Scientist: What is the target, and where does the binder sit?

Colleague: It is fluoroacetyl-CoA thioesterase from Actinomycetes. The binder, an antibody Fv, is modelled against a set of strands, their neighbouring loops and one side of a helix.

Scientist: The target sequence is: MKVQPGLSAEFRVEVGATDTAVAVGSGDVAVLATPRVVALAEHATVLALRGRLSSAQTSVGIEVSVRHRRPSPPGTVLTVAARLAEVDGPRLAFRVVVHDGDLPVADGTIRRTIVDRASFLARAGER

The starting Fv is: VH: EVQLVQSGAEVKKPGESLKISCKGSGYKFSKSHIGWVRQMPGKGLEWMGMINIAFGIEYYSEKFKVQVTISADKSISTAYLQWSSLKASDTAMYYCARSDGRGHFAYDYWGQGTLVTVSS VL: DIVMTQTPLSLSVTPGQPASISCRSSQSVVGYNGYTELHWYLQKPGQSPQLLIYEASNRFSGVPDRFSGSGSGTDFTLKISRVEAEDVGVYYCMQSYYTYSTFGQGTKVEIK

How should I read the positions and outcomes?

Colleague: H: and L: mark the binder's heavy and light chains, and target residues have no prefix. Numbering is sequential along each chain, with no antibody scheme. Structures and outcomes are computed rather than measured, each effect reflecting how a prediction model rates the interface.

Scientist: Is it true that H:G103M would leave binding unaffected?

Colleague: Yes, predicted binding is essentially unaffected. The CDR-H3 glycine only grazes R12, and methionine finds no lasting partner. L:T99 picks up packing against E10, but the start remains the running best.

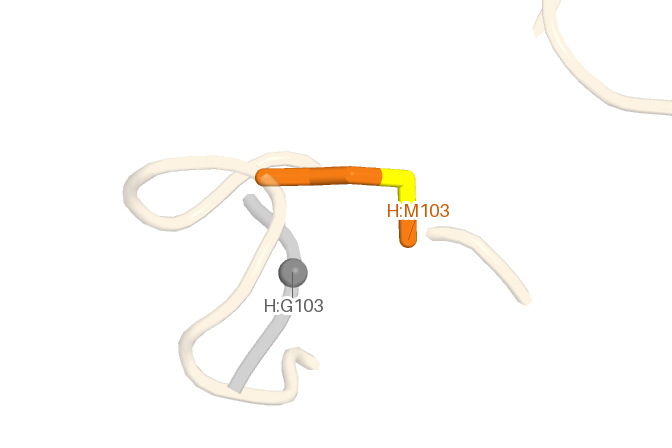
H:G103M, with no target residue near enough to draw; close-ups show old side chains in gray, new ones in orange and target residues in blue. These views use one predicted model apiece and draw its polar contacts as dashes; the text goes by what most predictions agree on, which may be fewer bonds.

Scientist: Is L:N33L a neutral edit as far as binding goes?

Colleague: No, it is predicted to be detrimental. This CDR-L1 asparagine rests against V13 and hydrogen-bonds to the E14 backbone. The variant has no reliable pose, so I can only infer that a wholly nonpolar side chain suits this spot poorly.

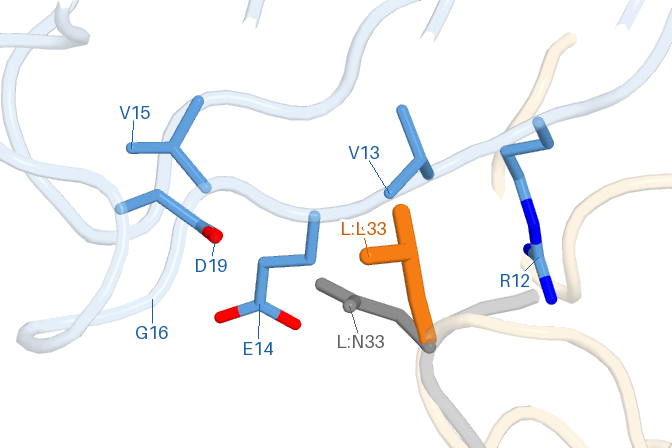
L:N33L laid onto the earlier design's pose, near target R12, V13 and E14.

Scientist: Is the L:N33Q variant worse at binding than the running best?

Colleague: No, it is predicted to be far better, and becomes the running best. Glutamine keeps both of asparagine's contacts and adds packing against E14. Elsewhere, H:A54 meets D102 and L:T99 packs against E10. The extra methylene may let the amide reach its partner while the Fv settles more comfortably.

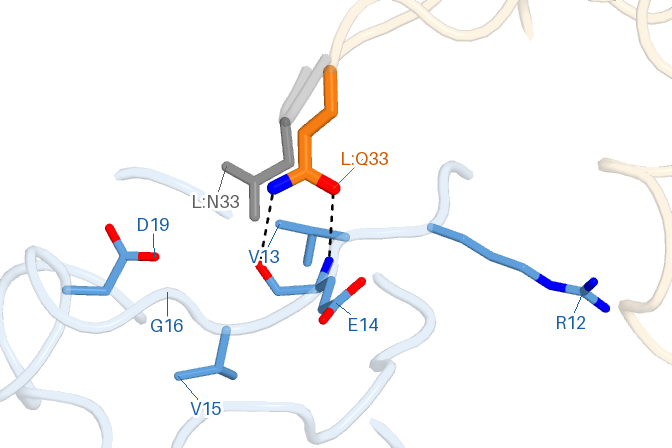
L:N33Q beside target R12, V13 and E14.

Scientist: Would H:Y59L leave binding unaffected?

Colleague: No, predicted binding drops sharply. The CDR-H2 tyrosine lies along S8, A9 and E10 and hydrogen-bonds to E10. The leucine variant cannot be placed with confidence, but it lacks both the flat ring and the hydroxyl that probably suit this strand.

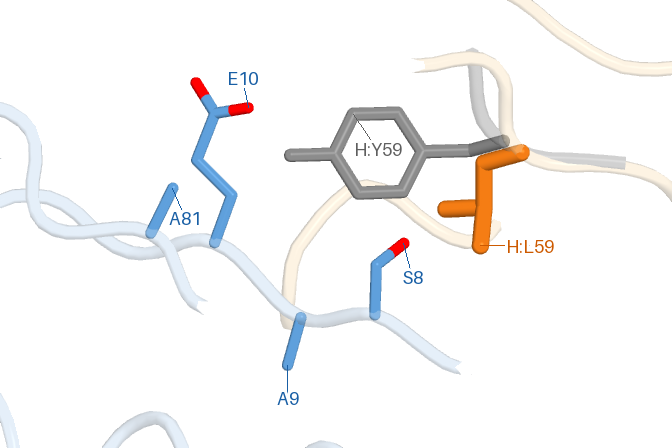
H:Y59L with target S8, A9, E10 and A81.

Scientist: Is L:Y32D together with L:Y35N a neutral step?

Colleague: No, the pair is detrimental in the prediction. In CDR-L1, L:Y32 covers the largely hydrophobic patch of F11, V13, L40 and H43, whereas aspartate touches and hydrogen-bonds to H43 alone. L:Y35 only brushes E14 in the running best, and asparagine there holds no stable contact. L:Q33 also loses its bond to the E14 backbone, though L:Y97 gains one to R50. Uncovering the patch is a plausible cost, but this step cannot separate the edits.

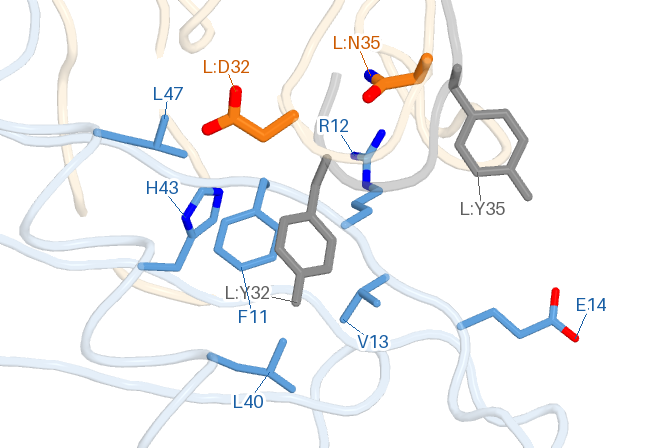
L:Y32D and L:Y35N with target F11, V13, E14, L40 and H43.

Scientist: Does L:Y32G alone bind worse than the running best?

Colleague: Yes, it is predicted to be far worse. Glycine removes the whole side chain from that patch, and no dependable pose emerges. This suggests the ring is an anchor, although extra loop flexibility could also contribute.

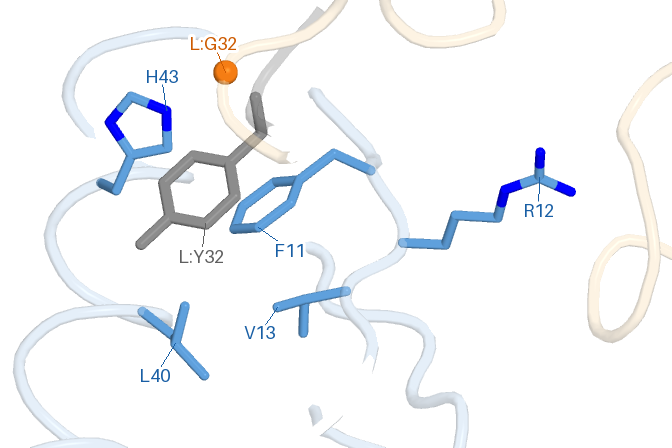
L:Y32G with target F11, V13, L40 and H43.

Scientist: Is it true that H:H104Q would leave binding as it is?

Colleague: Yes, computed binding is about the same. Histidine and glutamine both merely skim R12 from CDR-H3, so there seems little to gain or lose. The histidine stays.

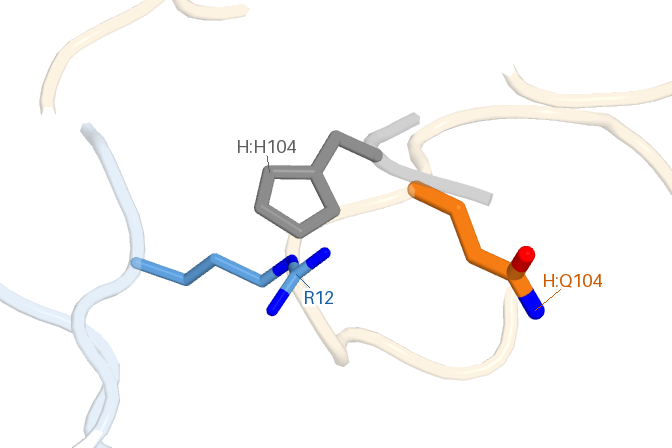
H:H104Q near target R12.

Scientist: Is L:T99K neutral for binding?

Colleague: No, it is expected to weaken binding. The CDR-L3 threonine packs against E10 and hydrogen-bonds to its backbone. Lysine retains only the packing, and H:H33 stops packing against E10. Despite the opposite charges, no salt bridge appears, so the long side chain may be awkward this close to the strand.

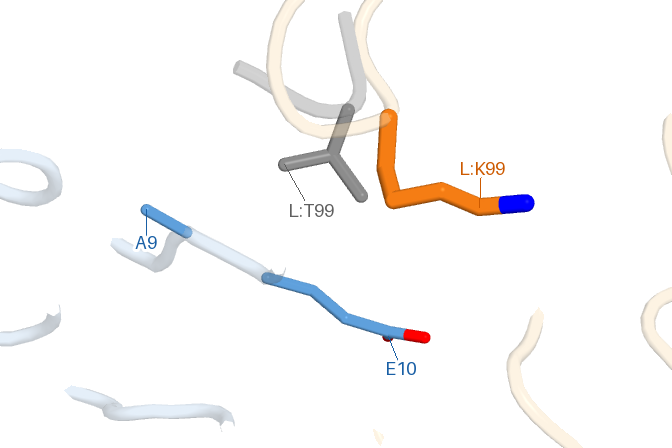
L:T99K beside target A9 and E10.

Scientist: Is H:S30Y worse at binding than the running best?

Colleague: Yes, far worse, by prediction. In the running best, this CDR-H1 serine hydrogen-bonds to D102. Tyrosine keeps that bond and adds packing, but D102 loses its salt bridge with H:K28 and its contact with H:A54, and H:N52 no longer packs against E10. The bulky ring seems to gain its own contact at its neighbours' expense.

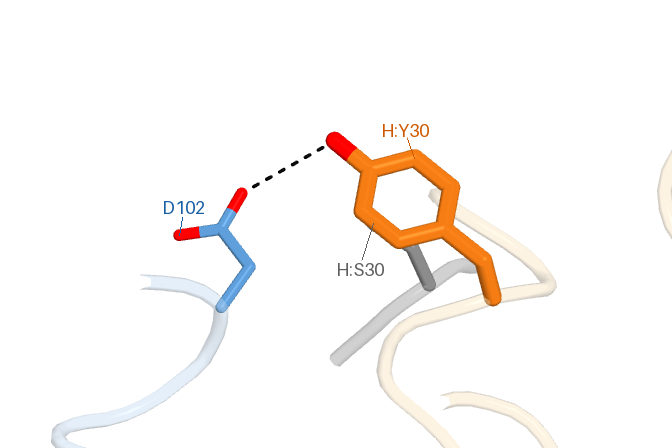
H:S30Y beside target D102.

Scientist: Would H:S30N leave binding unaffected?

Colleague: No, modelled binding drops. Asparagine makes no persistent contact, and the H:K28 salt bridge and H:A54 packing with D102 disappear again. Both larger replacements disturb the same cluster, which suggests that serine's small size matters along with its hydroxyl.

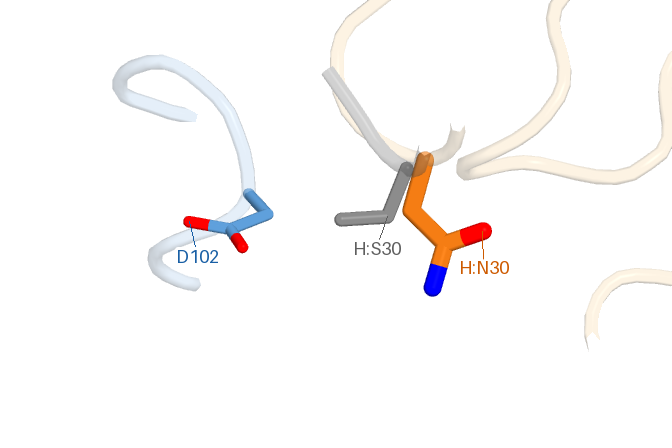
H:S30N beside target D102.

Scientist: Is H:F105K a neutral edit?

Colleague: Yes, it is predicted to be neutral, and is not carried forward. In the running best, this CDR-H3 phenylalanine leans on E10, while lysine hardly reaches E10 and F11. H:N52 also loses its packing against E10, so neither packing contact appears essential.

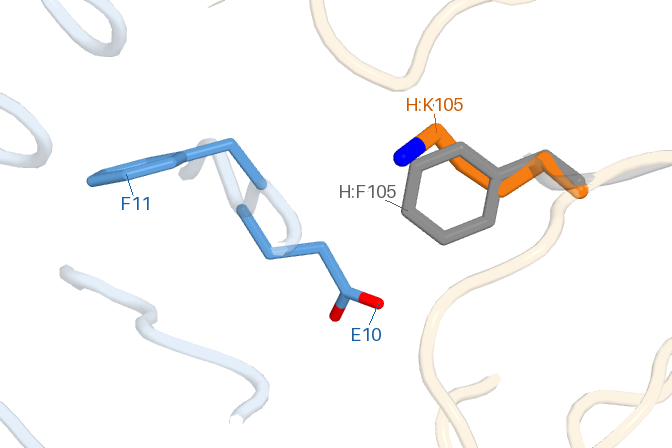
H:F105K with target E10 and F11.

Scientist: Is the H:R102E variant a poorer binder than the running best?

Colleague: Yes, its predicted binding is worse. The CDR-H3 arginine has only marginal contact with R12, and glutamate is similarly marginal with R12, V77 and G101. H:N52 loses packing against E10, but that also happens in the previous, neutral step, so the contacts do not explain this result. A negative charge may be unwelcome near the acidic D100 and D102.

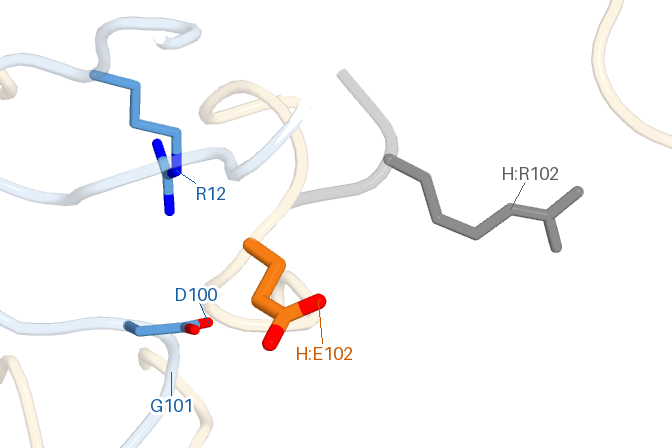
H:R102E, with the old binder laid onto the new pose, near target R12, D100 and G101.

Scientist: Is it true that L:T99G would leave binding unaffected?

Colleague: No, predicted binding rises greatly, and the edit joins L:Q33 in the running best. Glycine gives up threonine's hydrogen bond and scarcely meets E10, while H:H33 and H:N52 lose their packing there. However, neighbouring L:Y98 forms a backbone-to-backbone hydrogen bond with E10, L:E37 gains a salt bridge with R12, and H:F55 reaches V98.

Scientist: Lysine loses threonine's bond too. Why the difference?

Colleague: Probably glycine's size and flexibility let the loop's own backbone pair with the target strand. Lysine brings no such replacement.

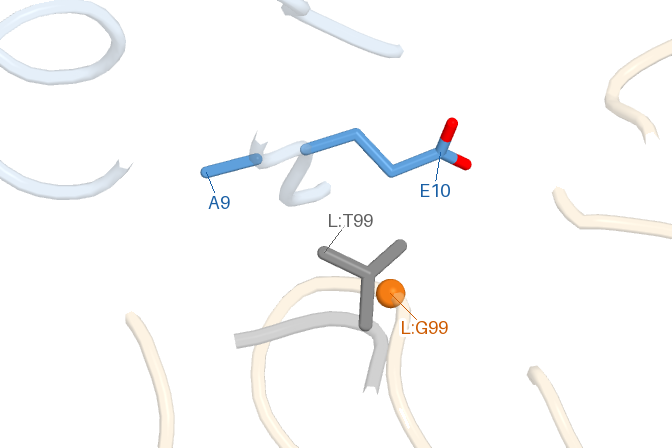
L:T99G beside target A9 and E10.

Scientist: Is H:K31A with H:F55S a neutral step?

Colleague: No, it is predicted to be beneficial, and both edits are carried forward. In CDR-H1, lysine packs against D102, while alanine meets both G101 and D102. In CDR-H2, phenylalanine covers T79, A81, V97, V98 and H99, while serine just grazes V97 and H99. H:A54 gains packing against H99, and H:R102 loses a contact with V77.

Scientist: How can giving up so much packing help?

Colleague: The contacts do not fully explain it. Smaller side chains may let these loops sit closer around H99 to D102, or one edit may offset a cost of the other. Neither is tested alone.

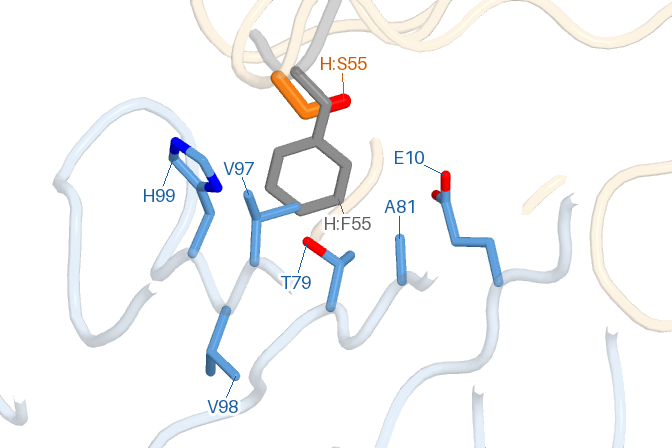
H:F55S with target T79, A81, V97, V98 and H99.

Scientist: Is L:Q33H worse at binding than the running best?

Colleague: No, they are predicted to be comparable, and glutamine stays. Histidine retains V13 but loses the packing and backbone hydrogen bond with E14. L:Y32 also slips off V13, and L:Y97 off R50. The E14 bond therefore looks dispensable in this design, and its absence alone may not account for the earlier leucine result.

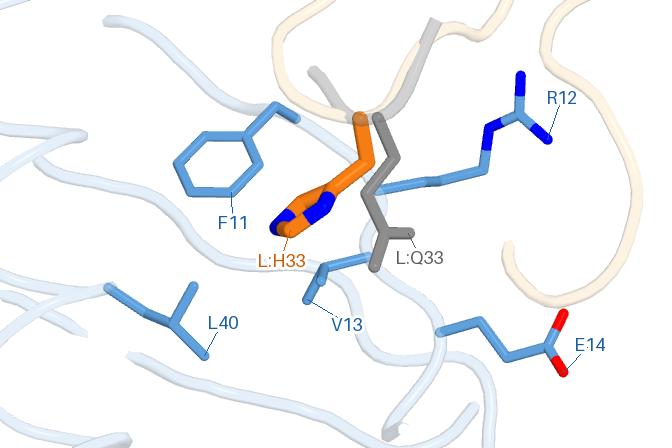
L:Q33H with target F11, R12, V13 and E14.

Scientist: Would H:F105P with L:Y97L leave binding unaffected?

Colleague: No, predicted binding rises, making this the running best. Beforehand, H:F105 rests against R12, and L:Y97 in CDR-L3 against R50. Proline and leucine keep only faint contact with those partners. L:Y98 takes up packing against R50, while the salt bridge between L:E37 and R12 is lost. Proline may stiffen CDR-H3, and leucine may make room for L:Y98, but neither edit can be credited separately.

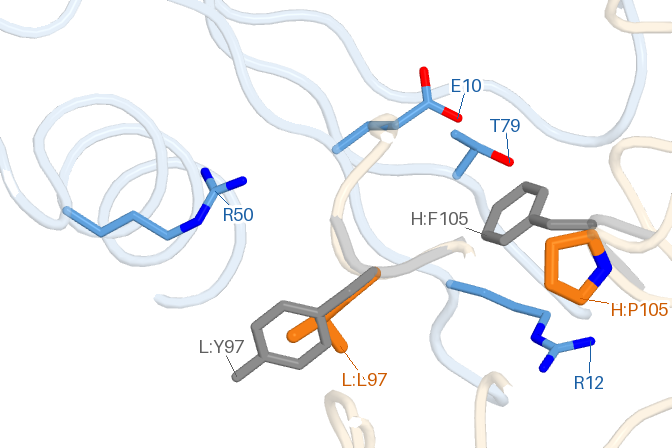
H:F105P and L:Y97L with target E10, R12, R50 and T79.

Scientist: Which design is best overall?

Colleague: The one carrying H:K31A, H:F55S, H:F105P, L:N33Q, L:Y97L and L:T99G. It is predicted to bind far better than the start, with a confidently modelled interface.

Its sequence is: VH: EVQLVQSGAEVKKPGESLKISCKGSGYKFSASHIGWVRQMPGKGLEWMGMINIASGIEYYSEKFKVQVTISADKSISTAYLQWSSLKASDTAMYYCARSDGRGHPAYDYWGQGTLVTVSS VL: DIVMTQTPLSLSVTPGQPASISCRSSQSVVGYQGYTELHWYLQKPGQSPQLLIYEASNRFSGVPDRFSGSGSGTDFTLKISRVEAEDVGVYYCMQSLYGYSTFGQGTKVEIK

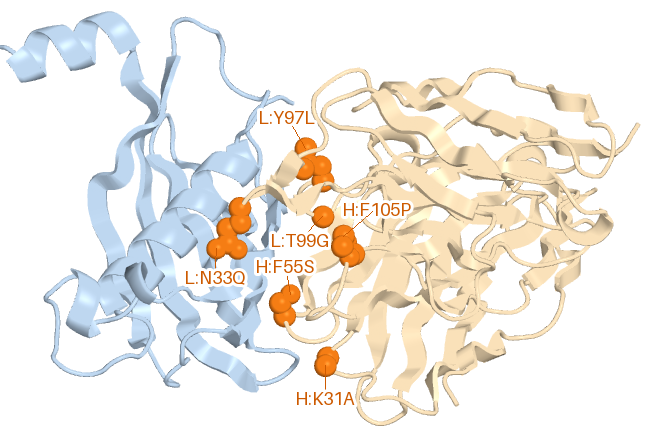
The whole final complex, with the target in pale blue, the binder in pale orange and side chains that differ from the start as orange spheres.

Scientist: So what does this target want from a binder?

Colleague: The predictions favor aromatic anchors along the S8 to E14 strand and the adjacent helix: H:Y59 on S8 to E10, and L:Y32 on F11, V13, L40 and H43. L:Y98, itself never varied, covers F11, L47 and R50. Glycine at L:99 is favored, apparently allowing backbone pairing with E10, which also takes hydrogen bonds from H:H33 and H:N52. At L:33, beside V13, polar glutamine or histidine serves well.

Around D102, they favor a small hydrogen-bonding serine at H:30, alongside the H:K28 salt bridge and alanines at H:31 and H:54. The best design also pairs H:R102 with D100, L:E55 with R12 and H:E62 with R52.

Scientist: And what should a designer avoid?

Colleague: The predictions disfavor stripping the ring from H:Y59 or L:Y32, enlarging H:S30, reversing the charge of H:R102, and placing leucine at L:33 or lysine at L:99. They do not call for rings at H:55, H:105 or L:97, where the favored design has smaller side chains and leaves most of the contact to nearby residues.